# Fitting a minibinder to proteasome assembly chaperone 3

A lone tyrosine stands among the hydrophobic strand residues of this site on proteasome assembly chaperone 3, from a Candidatus Bathyarchaeota archaeon. Loops add prolines and polar side chains, and a 65-residue minibinder meets the surface with two helices.

Target sequence: MPFGMEPKIRCETLSKQGRTFTVYLLELENAVVSFFFEEGGPKLGTLALALPKASLQPPGLGGSSILLGYKNVNITRILAEYLSSRYGKLSLTSVFLQKEADFEAERSLLELAKTLK

Starting binder: MSEEIREFLKEIARNLYRAIKKNPPDSKPGKAARGMLKMLYEAVKDDEELKEEFREIAKEVAEEQ

Predicted starting complex, target first:
């Protein structure tokens, strides 16, 4: 199966405990771009950039940076780093939530990210 | 200047316009591509030159086979 010949757009939804989260993902040759959002439609949220492990220079530094926003920073960085690691590519990840993320919402977002193929 | 970032954003825009062209607007990938493009324009809303470059990309994609 040739790489880069798969559908480039992926969409997944997960509902748990009265909250519904959606991810749209665009896979490029050298990056993945994803938008996680809560019901109410797609909206841009906190934005993080993560680099693949081979691009990290100093040991012990985090693999991601926040480019925009100040809400839900921790889960946004975690998702960006997860997707960068999983796809072996640079990851640009946005997270928009209707309410502040609690532990359950963060678990649900990570579970949702794991459903991406 | 962040030329690497500008080229990355333009590549994103190009792929989204291709996805919009290829997928019916009421399909899952068509809706996703349109939603992502809207969010991309929001992210760069203060850069008029880059928005114009995105519009030029839309025209280029419309002319592709």
């Amino acid at each position: 199966m040739p790489f880069g010949m798969e559908p480039k757009i992926r969409c997944e939804t997960l509902s748990k405990q009265g909250r519904t989260f959606t991810v749209y993902l665009l896979e490029l040759e050298n990056a993945v771009v994803s938008f996680f959002f809560e019901e109410g439609g797609p909206k841009l949220g906190t934005l993080a950039l993560a680099l693949p492990k081979a691009s990290l220079q100093p040991p012990g530094l985090g693999g991601s940076s926040i480019l925009l926003g100040y809400k839900n920073v921790n889960i946004t960085r975690i998702l960006a780093e997860y997707l960068s690691s999983r796809y072996g590519k640079l990851s640009l990840t946005s997270v928009f939530l209707q309410k502040e993320a609690d532990f359950e919402a963060e678990r649900s977002l990570l579970e949702l990210a794991k459903t991406l193929k | 200047m962040s030329e690497e970032i500008r080229e990355f954003l333009k590549e994103i825009a190009r792929n989204l316009y291709r996805a919009i062209k290829k997928n019916p607007p009421d399909s899952k990938p068509g809706k996703a591509a349109r939603g992502m493009l809207k969010m991309l324009y929001e992210a760069v809303k203060d850069d008029e030159e880059l928005k114009e470059e995105f519009r030029e990309i839309a025209k280029e994609v419309a002319e592709e086979q």

All structures and outcomes here come from a computational model, so they are plausible predictions that have not been measured.

Initially, the binder's first helix lays Phe8, Ile12, Asn15, Leu16 and Ala19 against the target, while its second contributes Pro29, Ala32, Met36 and Met39. Each round makes replacements in the running best binder.

## The helices over the strands

Problem: What does Met36Arg + Glu42Asp do to the starting binder?

Solution: It is predicted to impair binding. Binder Met36 originally nestles among target Ile9, Tyr24, Leu25, Leu26 and Phe35, while Glu42 grazes target Leu44. The variant cannot be placed reliably, perhaps because arginine fits that hydrophobic patch poorly.

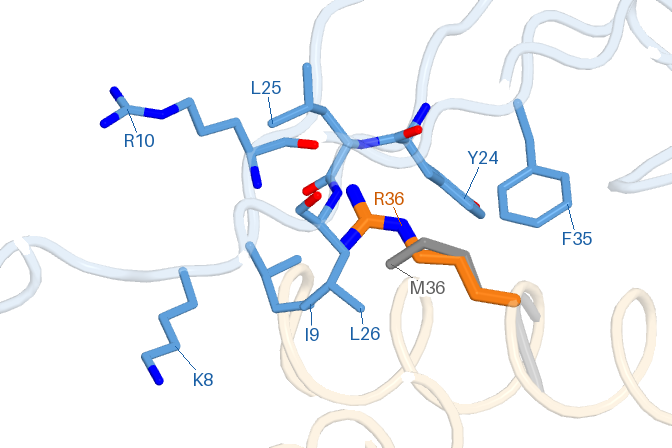
Met36Arg overlaid on the earlier pose, with the old side chain gray, the new one orange, and target residues including Ile9, Tyr24 and Phe35 blue. Dashes in these pictures mark polar contacts in a single prediction; the text follows the consensus of the predictions, so the two can differ.

Problem: How does Ile12Ala + Leu16Ala fare?

Solution: The pair is inferior by the score. The original side chains touch target Val33 and Leu26, respectively. With alanines the binder's position is uncertain, plausibly because the hydrophobic surfaces no longer match.

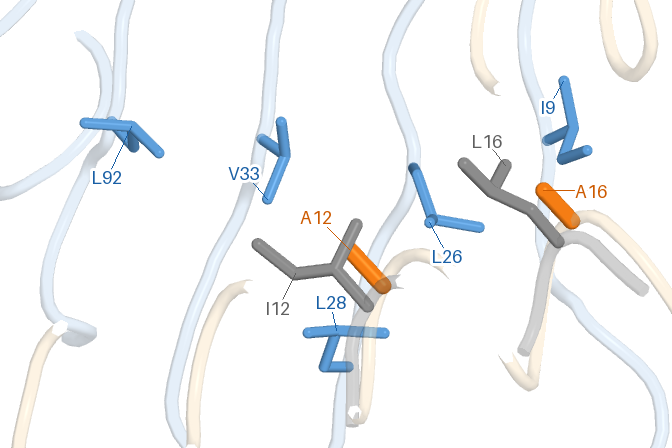
Ile12Ala + Leu16Ala near target Leu26, Leu28 and Val33.

Problem: What follows from Asn15Tyr + Gly35Thr?

Solution: Predicted binding is impaired. Binder Asn15 starts against target Leu26 and Leu28, and Gly35 just reaches target Pro42. Both replacements add bulk, but without a dependable structure the cause stays open.

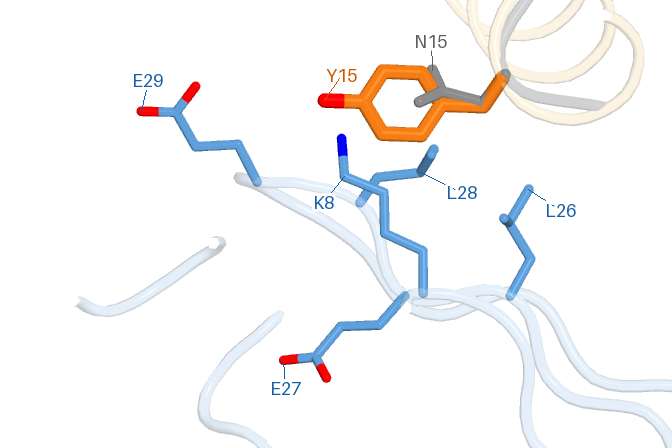
Asn15Tyr overlaid on the earlier pose, near target Leu26 and Leu28.

Problem: Does Ile12Gln + Met36Leu suit the strands?

Solution: By the score it is inferior, and the starting binder remains the running best. The contact with target Val33 would turn polar, and the side chain beside target Phe35 would branch. Either might explain the uncertain placement.

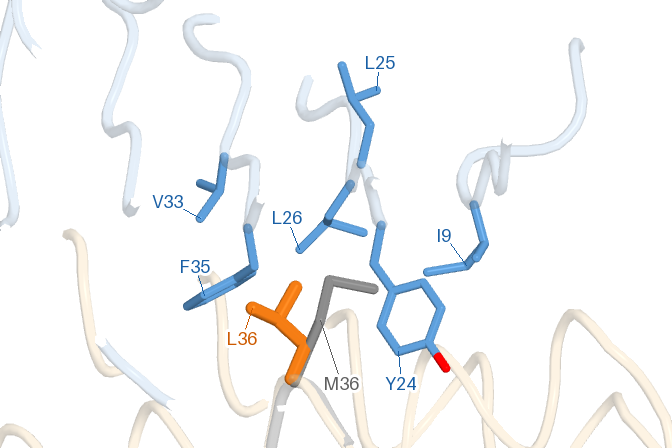
Met36Leu overlaid on the earlier pose, among target Ile9, Tyr24, Leu26 and Phe35.

## Around the target's Tyr24 and Asn30

Problem: What happens with Gly30Ala + Gly35Asp?

Solution: It is predicted to improve binding greatly and becomes the running best. Where glycine only brushes target Pro42, Asp35 rests against Pro42 and Tyr24 and hydrogen-bonds to the tyrosine. Binder Glu42 settles against target Leu44, while Met36 leaves target Leu25. Position 30 makes no lasting contact before or after, though alanine may steady the helix, so the credit cannot be divided.

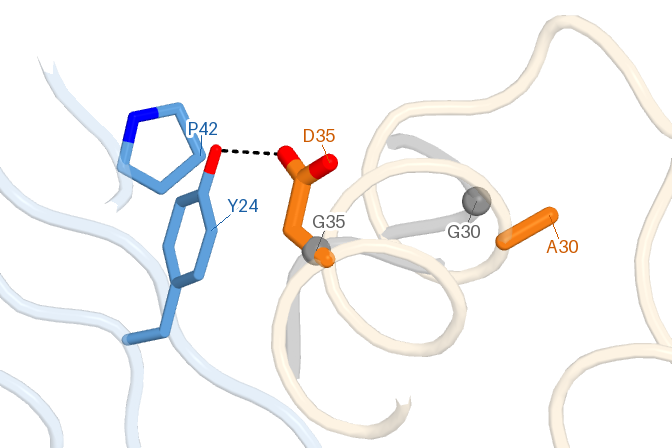
Gly30Ala + Gly35Asp with target Tyr24 and Pro42.

Problem: How does Ile5Asp + Glu11Gln compare?

Solution: It is superior by the score, and both replacements carry forward. Unlike the glutamate, Gln11 engages the target, leaning on Leu28 and hydrogen-bonding to Asn30. Binder Asn15 also gains target Pro7. An amide can both donate and accept hydrogen bonds, which may help here. Position 5 has no stable contact either way, but could contribute indirectly.

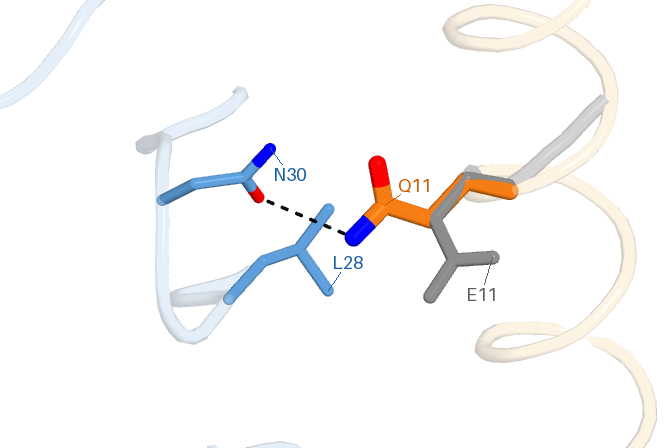
Glu11Gln beside target Leu28 and Asn30.

Problem: What is the effect of Pro29Tyr + Asp35Met?

Solution: Predicted binding is severely impaired, with no trustworthy arrangement. Binder Pro29 only skims target Ile9, whereas Asp35 makes a hydrogen bond to target Tyr24 that methionine is unlikely to replace.

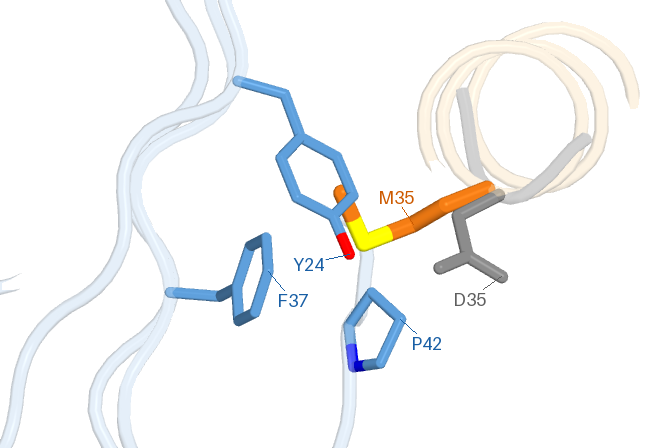
Asp35Met overlaid on the earlier pose, near target Tyr24, Phe37 and Pro42.

## The target's Pro42 loop and the strand edges

Problem: Where does Met39Leu + Glu42Asp lead?

Solution: The result is far inferior by the score. Like methionine, Leu39 touches target Phe35, Pro42, Lys43 and Leu44, but binder positions 42 and 43 lose Leu44. Shorter side chains may loosen the hold on this loop, even as binder Asn15 and Ala19 gain target Leu26 and Ile9, respectively.

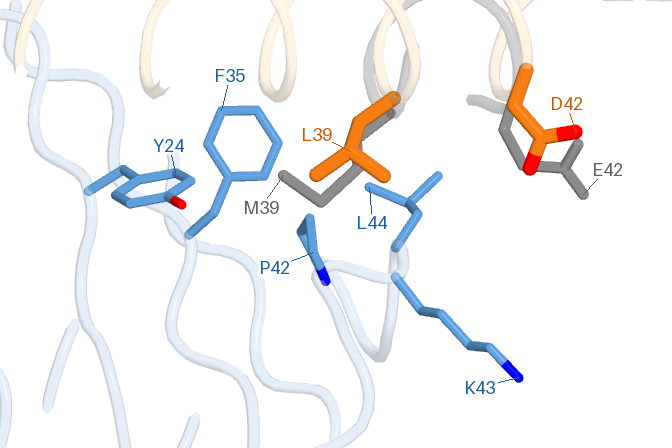
Met39Leu + Glu42Asp beside target Phe35, Pro42, Lys43 and Leu44.

Problem: What about Asn15Trp + Asp35Phe?

Solution: This pair is predicted to impair binding sharply. Large rings replace a small amide beside target Pro7 and Leu28, and the hydrogen-bond partner of target Tyr24. No reliable complex emerges, possibly through crowding or loss of that bond.

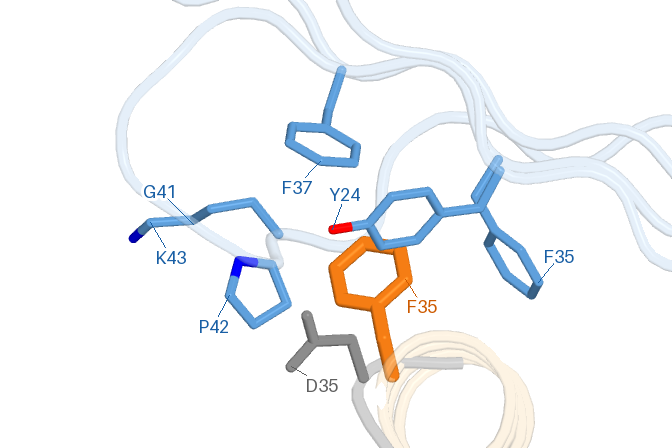
Asp35Phe near target Tyr24, Phe35, Phe37 and Pro42.

Problem: How does the binder take Phe8Tyr + Glu42Arg?

Solution: It becomes much inferior by the score. Binder Phe8 contacts target Ala31, Leu90 and Leu92, but tyrosine keeps only Leu90, suggesting that this patch dislikes polar groups. Meanwhile, Arg42 retains just a glancing touch on target Leu44.

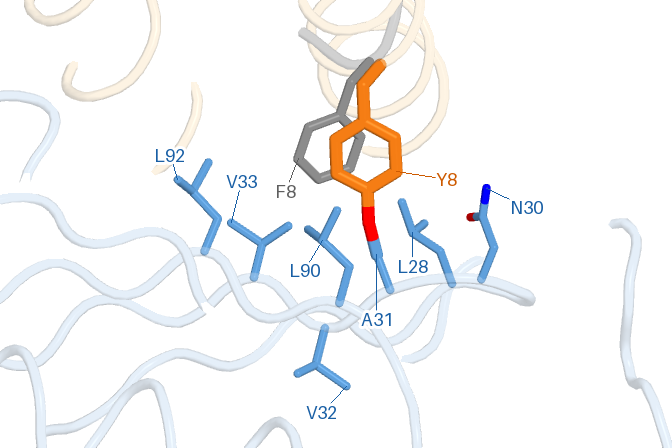
Phe8Tyr among target Ala31, Leu90 and Leu92.

Problem: What does Asn15Arg + Ala32Gln bring?

Solution: A large predicted impairment of binding. Binder Asn15 lies against target Pro7 and Leu28, and Ala32 against target Tyr24. Longer side chains may not fit, although the variant's placement is too doubtful to tell.

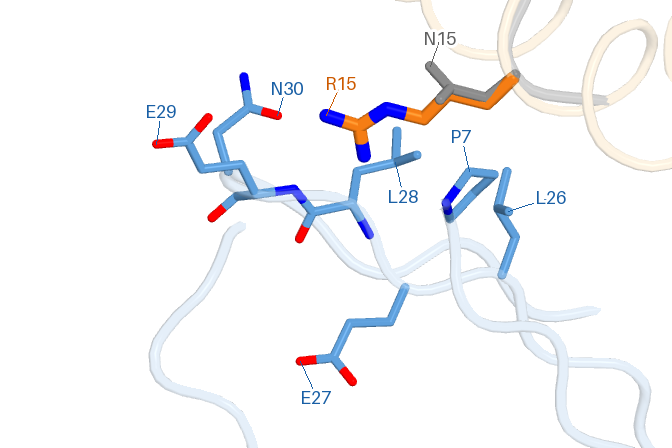
Asn15Arg overlaid on the earlier pose, near target Pro7, Leu26 and Leu28.

## Around the target's Val33 and Phe35

Problem: How does Ile12Met + Ala33Gln perform?

Solution: It is far inferior by the score. The binder sits differently, with position 12 moving from target Val33 to Phe35, Pro42 and Leu44. Binder position 33 trades a faint contact with target Ile9 for one with Leu68. Isoleucine's shape may help maintain the original alignment.

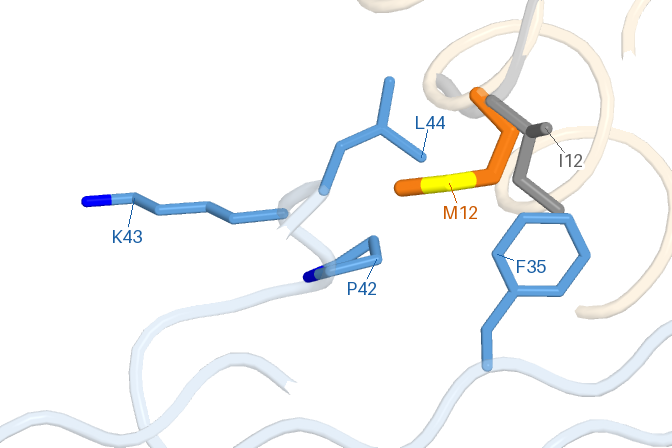
Ile12Met with the old binder overlaid on the new pose, near target Phe35, Pro42 and Leu44.

Problem: What comes of Asp35Glu + Met39Leu?

Solution: Modelled binding is greatly impaired, and the binder's position is unresolved. Glutamate keeps the charge but may overreach target Tyr24, while leucine reshapes the contact with target Phe35 and the Pro42 loop. Either could be responsible.

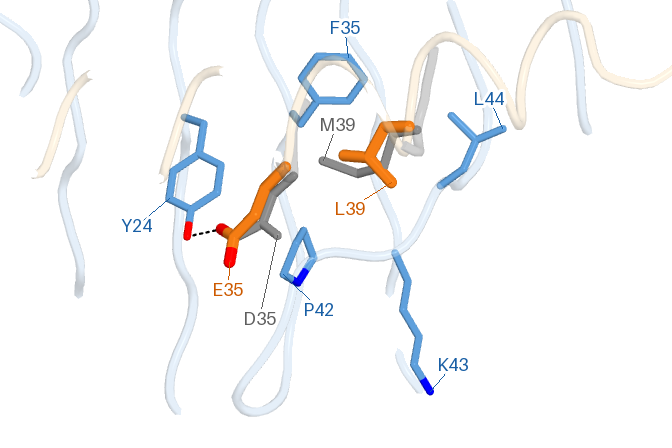
Asp35Glu + Met39Leu with target Tyr24, Phe35, Pro42 and Leu44.

Problem: Does Ile12Phe + Ala43Phe suit this surface?

Solution: By the score, it is much inferior. Phe12 keeps target Val33 and adds Leu26 and Phe35, while Phe43 keeps target Leu44 and adds Leu47 and Leu68. Target Leu28 exchanges binder Gln11 for Phe8. These broader contacts do not explain the result.

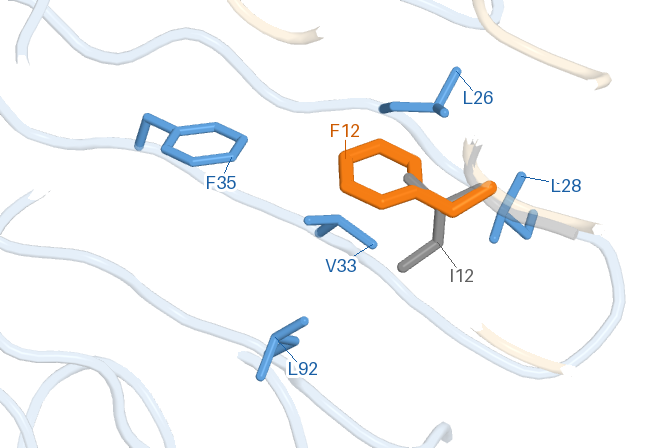
Ile12Phe among target Leu26, Val33 and Phe35.

Problem: How does Asn15Gln + Asp35Leu turn out?

Solution: It is predicted to impair binding heavily, leaving no credible placement. Glutamine lengthens the amide beside target Pro7 and Leu28. Leucine's side chain cannot hydrogen-bond to target Tyr24, which is a likely cost.

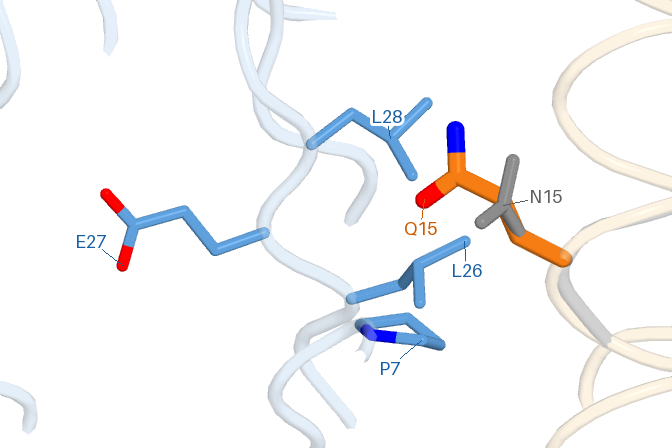
Asn15Gln overlaid on the earlier pose, beside target Pro7 and Leu28.

Problem: What changes with Phe8Gln + Met39Ile?

Solution: The design is far inferior by the score. It gives up the ring against target Ala31, Leu90 and Leu92, and the flexible chain against the target's Pro42 loop. Poorer hydrophobic fit may explain why its position is unclear.

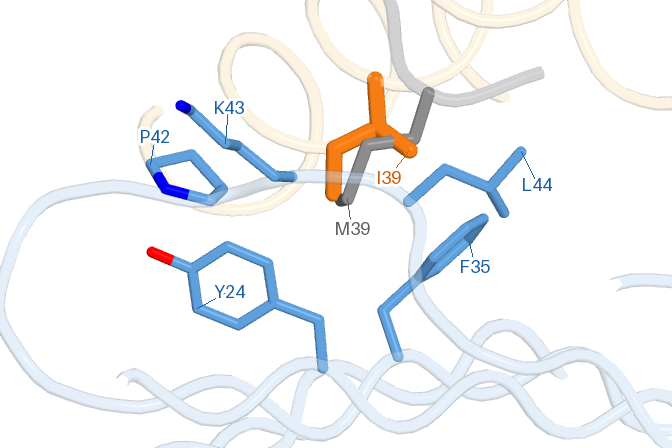
Met39Ile near target Phe35, Pro42, Lys43 and Leu44.

Problem: What results from Ala33Pro + Met36Phe?

Solution: Predicted binding is strongly impaired, with no dependable structure. Binder Ala33 hardly meets target Ile9, but proline could distort the helix. A rigid ring may also fail to follow methionine's path among target Ile9, Tyr24, Leu26 and Phe35.

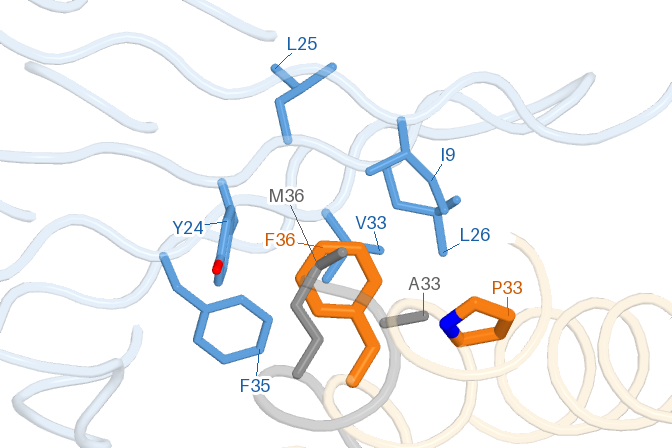
Ala33Pro + Met36Phe near target Ile9, Tyr24, Leu26 and Phe35.

## The whole interface

The best design carries Ile5Asp + Glu11Gln + Gly30Ala + Gly35Asp. It is far superior to the start by the score, and its interface is confidently predicted.

Final binder: MSEEDREFLKQIARNLYRAIKKNPPDSKPAKAARDMLKMLYEAVKDDEELKEEFREIAKEVAEEQ

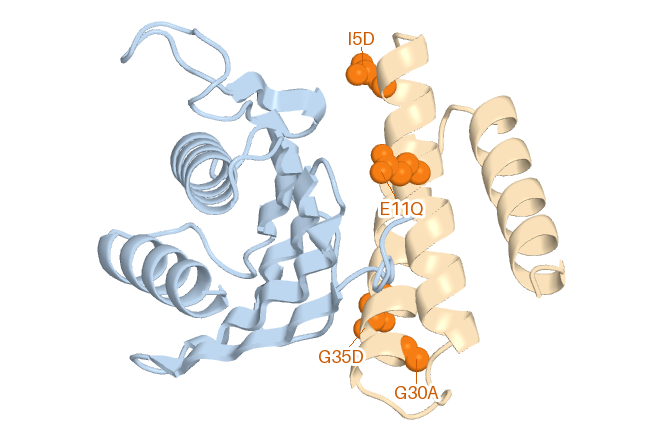
The final complex, with the target pale blue, the binder pale orange and the changed side chains as orange spheres.

The predictions favor a closely fitted hydrophobic center. On the first helix, that means a nonpolar ring at Phe8 and branched aliphatic chains at Ile12 and Leu16. On the second, flexible Met36 covers the target's strands and Met39 reaches its Pro42 loop, with small Ala32 and Ala43 alongside.

Around that center, they favor short or moderate polar side chains: Asp35 for target Tyr24, Gln11 for target Asn30, and Asn15 beside target Pro7 and Leu28. Binder Glu42 also lies against target Leu44, and Lys22 forms a salt bridge with target Glu6.

Because replacements come in pairs, individual preferences remain inferences. Still, the predictions argue against resizing, reshaping or adding polarity to the binder's hydrophobic center, enlarging Asn15, or exchanging Asp35, even for glutamate. Touching more of this target does not by itself improve predicted binding.